Designing a minibinder against a Marinobacter MaoC/PaaZ domain

We begin with a 90-residue minibinder that lays a helix and a strand against a MaoC/PaaZ C-terminal domain-containing protein from Marinobacter. Every structure and every effect on binding described here is a computational prediction, not a measurement.

Here is the target: MSTKRLFWEDFAVGSGWTHGSYLITQEEIIQFARKYDPLELHTSPERARHTPLGVFCASGVHTFGIAQRLLCEAVLLQTNVVAGGGVDDFRMRLPVVPGDHLHLKATVSTAWPHRTRLGDGWVEFHVELSRANEEIVLDYQLTVLLQRTKSKSM

And here is the starting design: MKKVHVILHVKNGDEDVDYDVVKGLKRAISRIAKVLVEGDDETGNIIYHVETASVDELKEVVKNFVKNLPKSIRVAIKVVDEDGEILLKL

Co-folded model of the target and the binder:
Amino acid sequence: MSTKRLFWEDFAVGSGWTHGSYLITQEEIIQFARKYDPLELHTSPERARHTPLGVFCASGVHTFGIAQRLLCEAVLLQTNVVAGGGVDDFRMRLPVVPGDHLHLKATVSTAWPHRTRLGDGWVEFHVELSRANEEIVLDYQLTVLLQRTKSKSM
Amino acid sequence: MKKVHVILHVKNGDEDVDYDVVKGLKRAISRIAKVLVEGDDETGNIIYHVETASVDELKEVVKNFVKNLPKSIRVAIKVVDEDGEILLKL
């Protein structure tokens, strides 16, 4: 397998990646929720139907983690990430249930050099996580700081 | 639909100012138009590639963004058409 390292300069605005799938299981939903989001609709299939939403589903925090994993597999593991910048416009749109196959789509919406860290540049991804029939379950803007191939002289 | 550029230069500041200004303007424009943003190393300018149904509405969005900036933040902004004609300069 060719290991291609990607740098800030490789992230042209408008470029994108698709990746998947991730099969989410009941076991992992319960295990995650017990640690990080122990609401009944995420921890108990039997009790979930009696909650206001009425469906057993994954924590939104869990689905964000899955999107991040898929983004890492699609592109970030090929980069030298310096730091995270932020997450903006985060929307959980649809519940994610056991047996869903999750797919990632990420597009570069913004890219600009860091003002003072001349070896680094900012990249903003528009990230969408979808399930069957391209139904978007989660979307957000993720900004990360990546190393460049070329330092800007001071 | 018309294609225009908004050209931003942040005159002062640190990385927090640049981060907030660049993304803040992108967010403001994106409420009314498709926008992609890229920085130009040689000039230090940030170029917003905008597709809008209304250049007048875009100009108002840009004017309001600048009006609402803290007075300590200094920017230069132009809106130009595909032919390079200046439609707004702040």

The binder's second strand pairs with a target strand, through backbone hydrogen bonds from Val37 and Gly39 to the target's Ser109 and Ala111. Alongside it, the binder's first helix covers the target's Trp112, with salt bridges around the edges. This design is our first running best, and each variant is made from the running best and compared with it.

The binder with Y19M/D41Q is predicted to underperform the running best. On the helix, Tyr19 hydrogen-bonds to the backbone of the target's Gly85 and Gly86. Methionine still touches the target's Trp112, Trp122 and Thr143, but has no hydroxyl to make those bonds. In a binder loop, Gln41 turns a salt bridge with the target's Arg148 into a hydrogen bond. Either loss could matter.

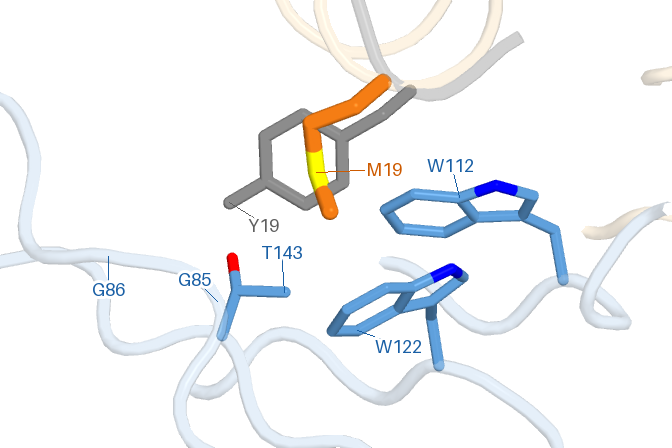
Y19M near target Gly85, Gly86, Trp112 and Trp122, with the old side chain gray, the new one orange and target residues blue. Only one of the repeated predictions is pictured each time, with dashes for its possible hydrogen bonds; the text counts only contacts that most of the models share.

For N12V/E15D/I46R, the predicted outcome is a large loss of affinity. Beforehand, loop residue Asn12 has no steady contact, Glu15 on the helix touches the target's His114, and Ile46 on the third strand rests against the target's Trp112. The variant cannot be placed reliably. Putting a charge into that hydrophobic packing is one plausible cause.

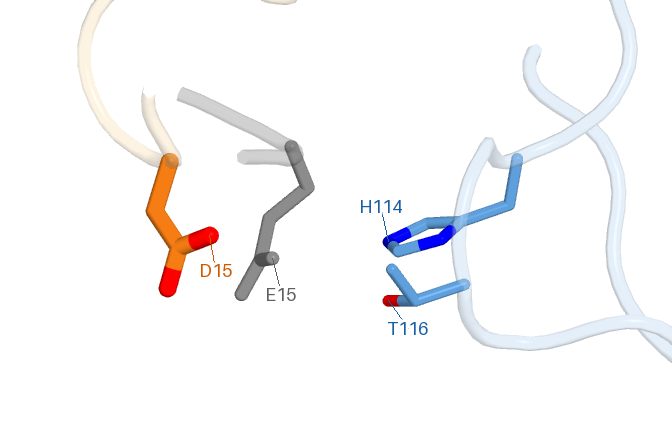
E15D, laid onto the earlier pose, beside target His114 and Thr116.

With D14H/E38L, computed affinity is far lower than the running best's. Asp14, in a binder loop, only grazes the target's Arg115, while Glu38 on the pairing strand leans on the target's Val13. No dependable complex emerges, and these modest contacts do not explain why.

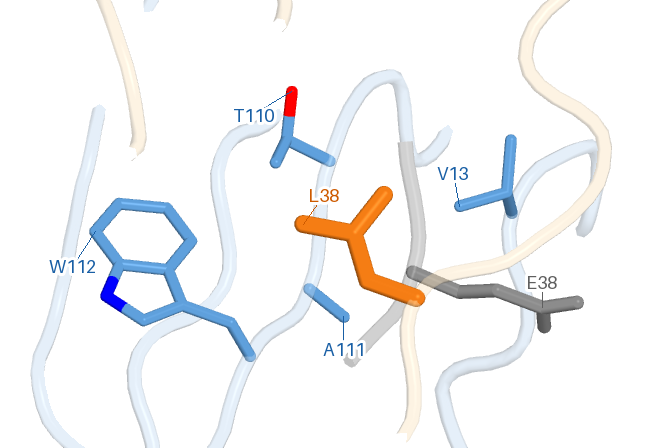
E38L with target Val13, Thr110, Ala111 and Trp112.

Basically, K23N/K26N pushes predicted binding sharply downward. Both helix lysines form salt bridges with the target's Glu124, and Lys23 also reaches its Asp88, Trp112 and Thr143. Asparagine is short and neutral, so it probably cannot serve this acidic patch, though the variant's position is too uncertain to tell.

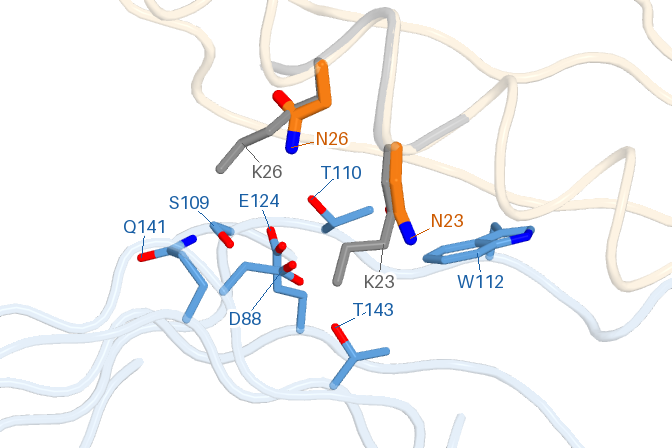
K23N/K26N, laid onto the earlier pose, with target Asp88, Trp112, Glu124 and Thr143.

V10W/V22L is expected to be very detrimental to binding. Val10, on the first strand, holds the target's Arg115 through its backbone, and Val22, on the helix, sits against the target's Trp112. Both replacements add bulk, so crowding is possible, but we have no trustworthy structure to confirm it.

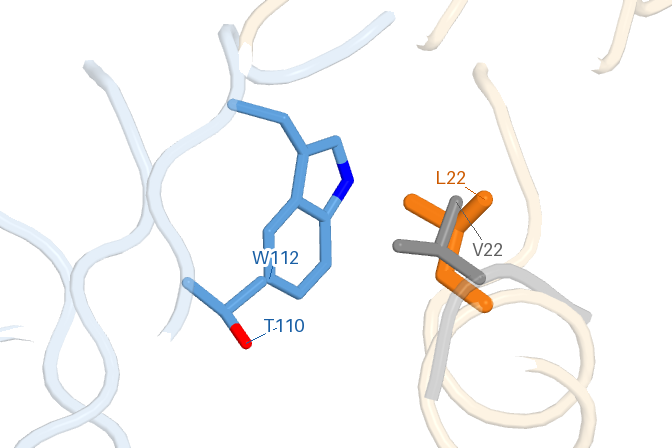
V22L, laid onto the earlier pose, beside target Thr110 and Trp112.

The binder with D18H/V22I is predicted to fall far short of the running best. Histidine removes the negative charge that pairs helix residue Asp18 with the target's Arg115, and isoleucine enlarges the side chain facing the target's Trp112. The binder finds no clear placement, and we cannot separate the two effects.

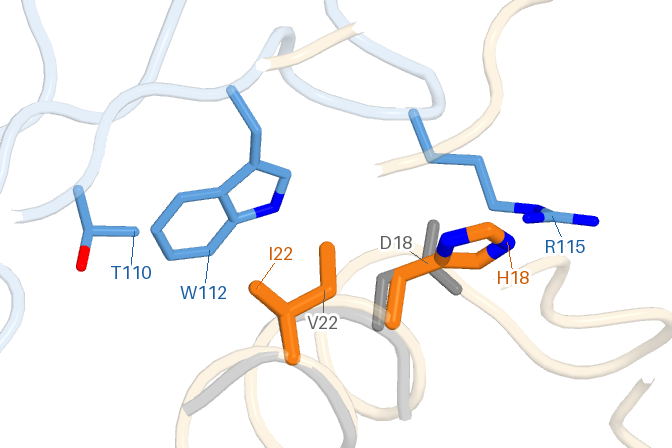
D18H/V22I, laid onto the earlier pose, with target Thr110, Trp112 and Arg115.

For E15N/K26N/D41Q, the prediction is a steep loss of affinity. These replacements neutralize the side chains that meet the target's His114, Glu124 and Arg148, respectively. The new contacts are unknown, but giving up salt bridges at separate parts of the interface may be too costly.

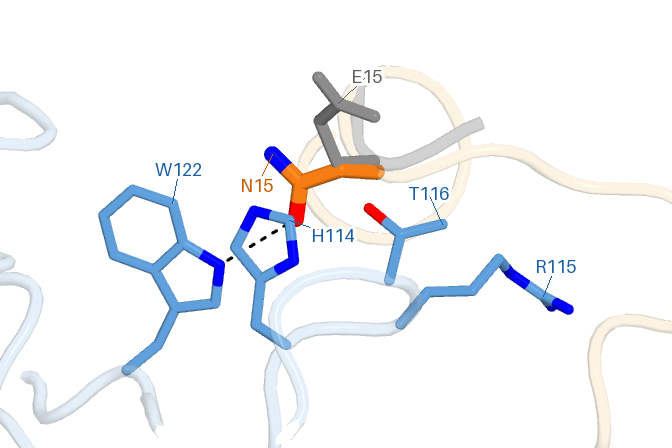
E15N with target His114, Arg115, Thr116 and Trp122.

Variant Y19H/V22M has much lower modelled affinity than the running best. Both original helix residues lie against the target's Trp112. Histidine is probably too short to reach the target's glycines as tyrosine does, and methionine is more flexible than valine. With no settled arrangement for the variant, that remains an inference.

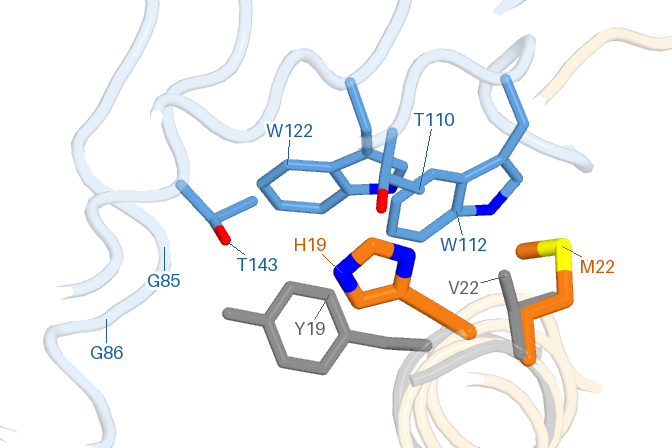
Y19H/V22M, laid onto the earlier pose, with target Gly85, Gly86, Trp112 and Trp122.

R27E/E38Y/G39S drives predicted binding a long way down. Arg27 on the helix pairs with the target's Asp88 and Asp89, which a glutamate would likely repel. The other replacements add bulk to the pairing strand, near the target's Val13 and Ala111. Any of them might explain why no convincing complex forms.

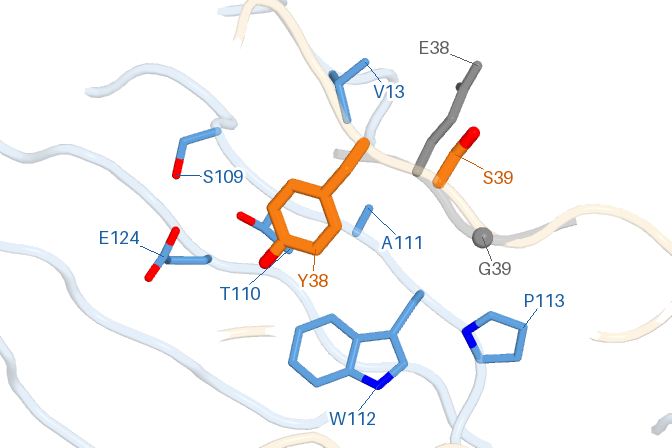
E38Y/G39S, laid onto the earlier pose, with target Val13, Ala111, Trp112 and Pro113.

D18T/E38V is expected to be detrimental to binding. Thr18 keeps a hydrogen bond to the target's Arg115 but gives up the salt bridge and packing, while Val38 still touches the target's Val13. The binder's Glu15 gains contacts with the target's Arg115 and Trp122, apparently without making up the difference. The starting design remains the running best.

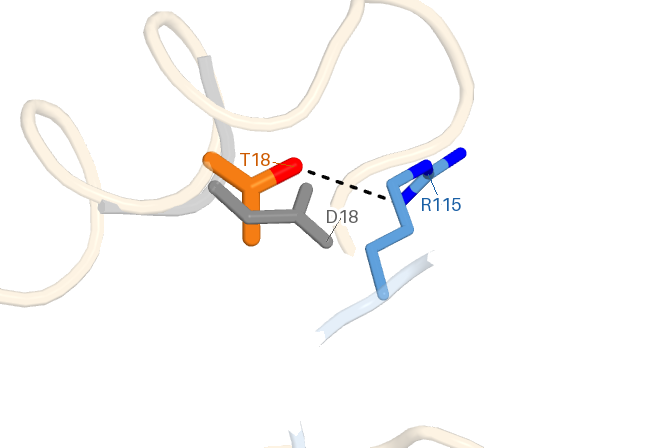
D18T beside target Arg115.

The binder with E15D/E38Q is predicted to outbind the running best. The shorter Asp15 stays against the target's His114 and adds packing and a hydrogen bond with its Thr116. Gln38 keeps the contact with the target's Val13, and the binder's Asp18 gains a hydrogen bond to the target's Trp112. We saw E15D fare badly alongside N12V/I46R, which suggests those partners were the trouble. We carry both replacements forward.

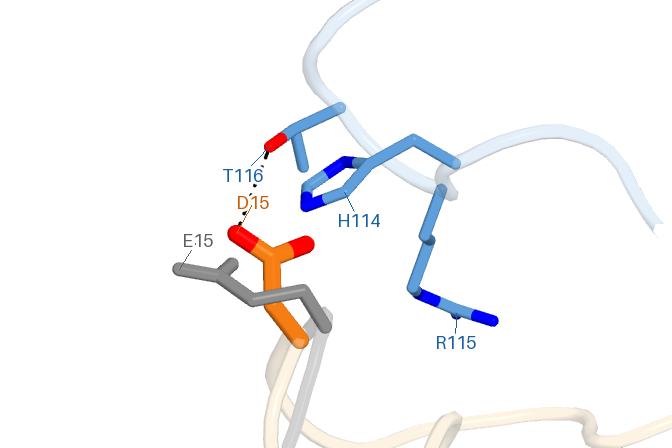
E15D with target His114, Arg115 and Thr116.

For V22I/K23L/S30R, the predicted outcome is a gain of affinity. All three sit on the helix. Ile22 stays on the target's Trp112, and Leu23 trades lysine's salt bridges and hydrogen bond for nonpolar packing against the target's Thr110 and Trp112. Arg30 forms a salt bridge with the target's Asp89, where serine had no lasting contact. Hydrophobic cover for the tryptophan, with charge farther along the helix, may suit this surface. All three join the running best.

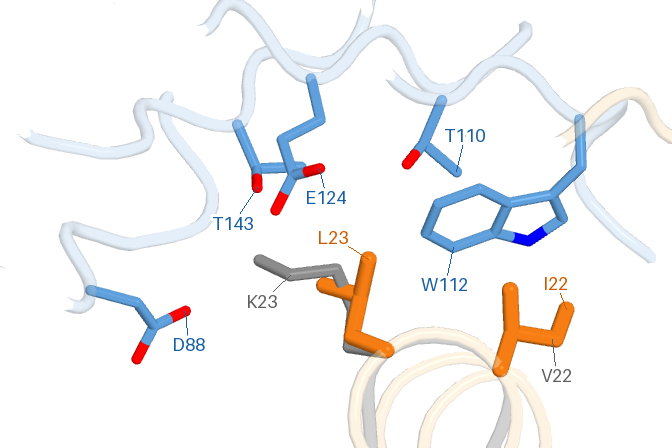
V22I/K23L with target Asp88, Thr110, Trp112 and Glu124.

With D18A/K26A, computed affinity is higher than the running best's. The alanines give up salt bridges to the target's Arg115 and Glu124. Ala18 still rests against that arginine, which gains hydrogen bonds from the binder's Asn12 and Asp15 while losing one from its Gly13. Ala26 only brushes the target's Thr110. Alanine's preference for helices may help, though the contacts cannot establish that. Both replacements are kept.

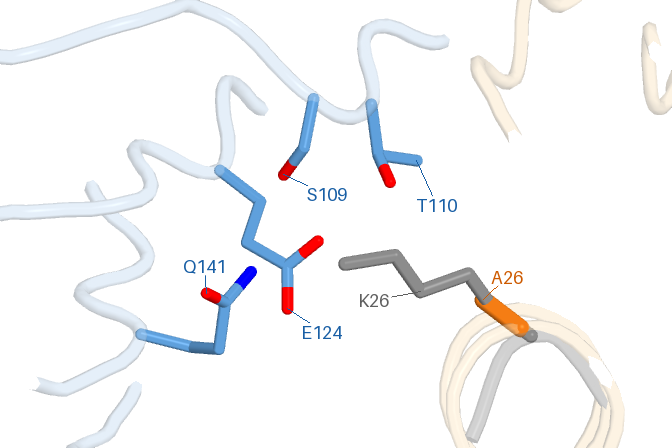
K26A with target Ser109, Thr110, Glu124 and Gln141.

Basically, V10I/V35F pushes predicted binding far downward. Ile10 keeps its backbone bond to the target's Arg115. On the pairing strand, Val35 hardly meets the target's Ser109, and phenylalanine finds no steady partner. Elsewhere, the binder's Ala18 and Tyr19 lose packing against the target's Arg115 and Gly85, but these shifts do not clearly explain so large a drop. We keep neither replacement.

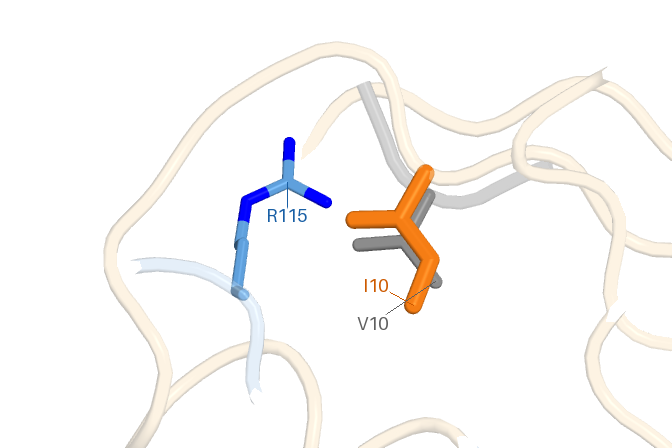
V10I beside target Arg115.

A26K/L36A is expected to be strongly detrimental to binding. Lys26 regains its salt bridge with the target's Glu124, while the binder's Arg30 loses its own. On the pairing strand, Leu36 covers the target's Val13, Gly14 and Ser109, a patch alanine scarcely reaches. The variant may simply exchange one salt bridge for another while sacrificing packing. The running best stands.

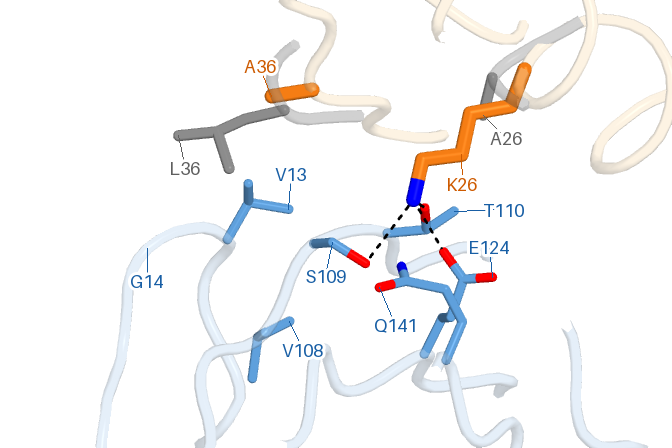
A26K/L36A with target Val13, Gly14, Ser109, Thr110 and Glu124.

The overall best, then, carries E15D/D18A/V22I/K23L/K26A/S30R/E38Q. It is predicted to bind far better than the start, with a confidently modelled interface.

Here is its sequence: MKKVHVILHVKNGDDDVAYDVILGLARAIRRIAKVLVQGDDETGNIIYHVETASVDELKEVVKNFVKNLPKSIRVAIKVVDEDGEILLKL

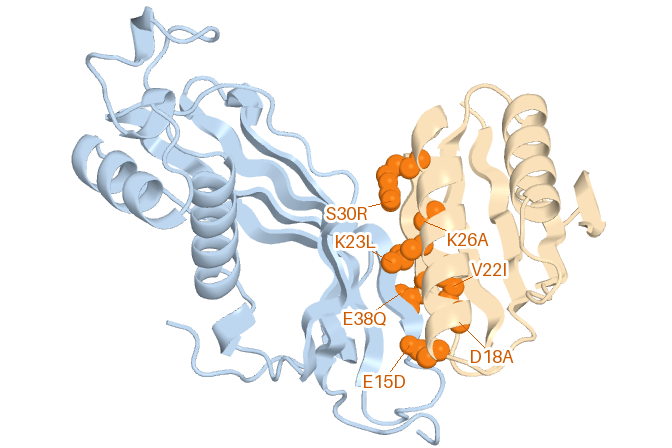
The whole final complex, target pale blue and binder pale orange, with side chains that differ from the start as orange spheres.

So what does this target want? The predictions favor a binder strand that pairs through Val37 and Gly39, with a substantial hydrophobic side chain such as Leu36 beside them. They favor surrounding the target's Trp112 with the binder's Tyr19, Ile22, Leu23 and Ile46, the tyrosine also bonding to the target's backbone. Around the edge, they favor the binder's short, acidic Asp15 by the target's His114, its Arg27 and Arg30 by the target's Asp89, and its Asp41 by the target's Arg148. Alanine suffices at binder positions 18 and 26, and glutamine suits position 38.

The predictions discourage replacing the binder's Tyr19, shrinking its Leu36, charging its Ile46, reversing the charge of its Arg27 or adding aromatic bulk to its pairing strand. Because every variant changes several residues, these preferences come from combinations, and none is established for a replacement alone.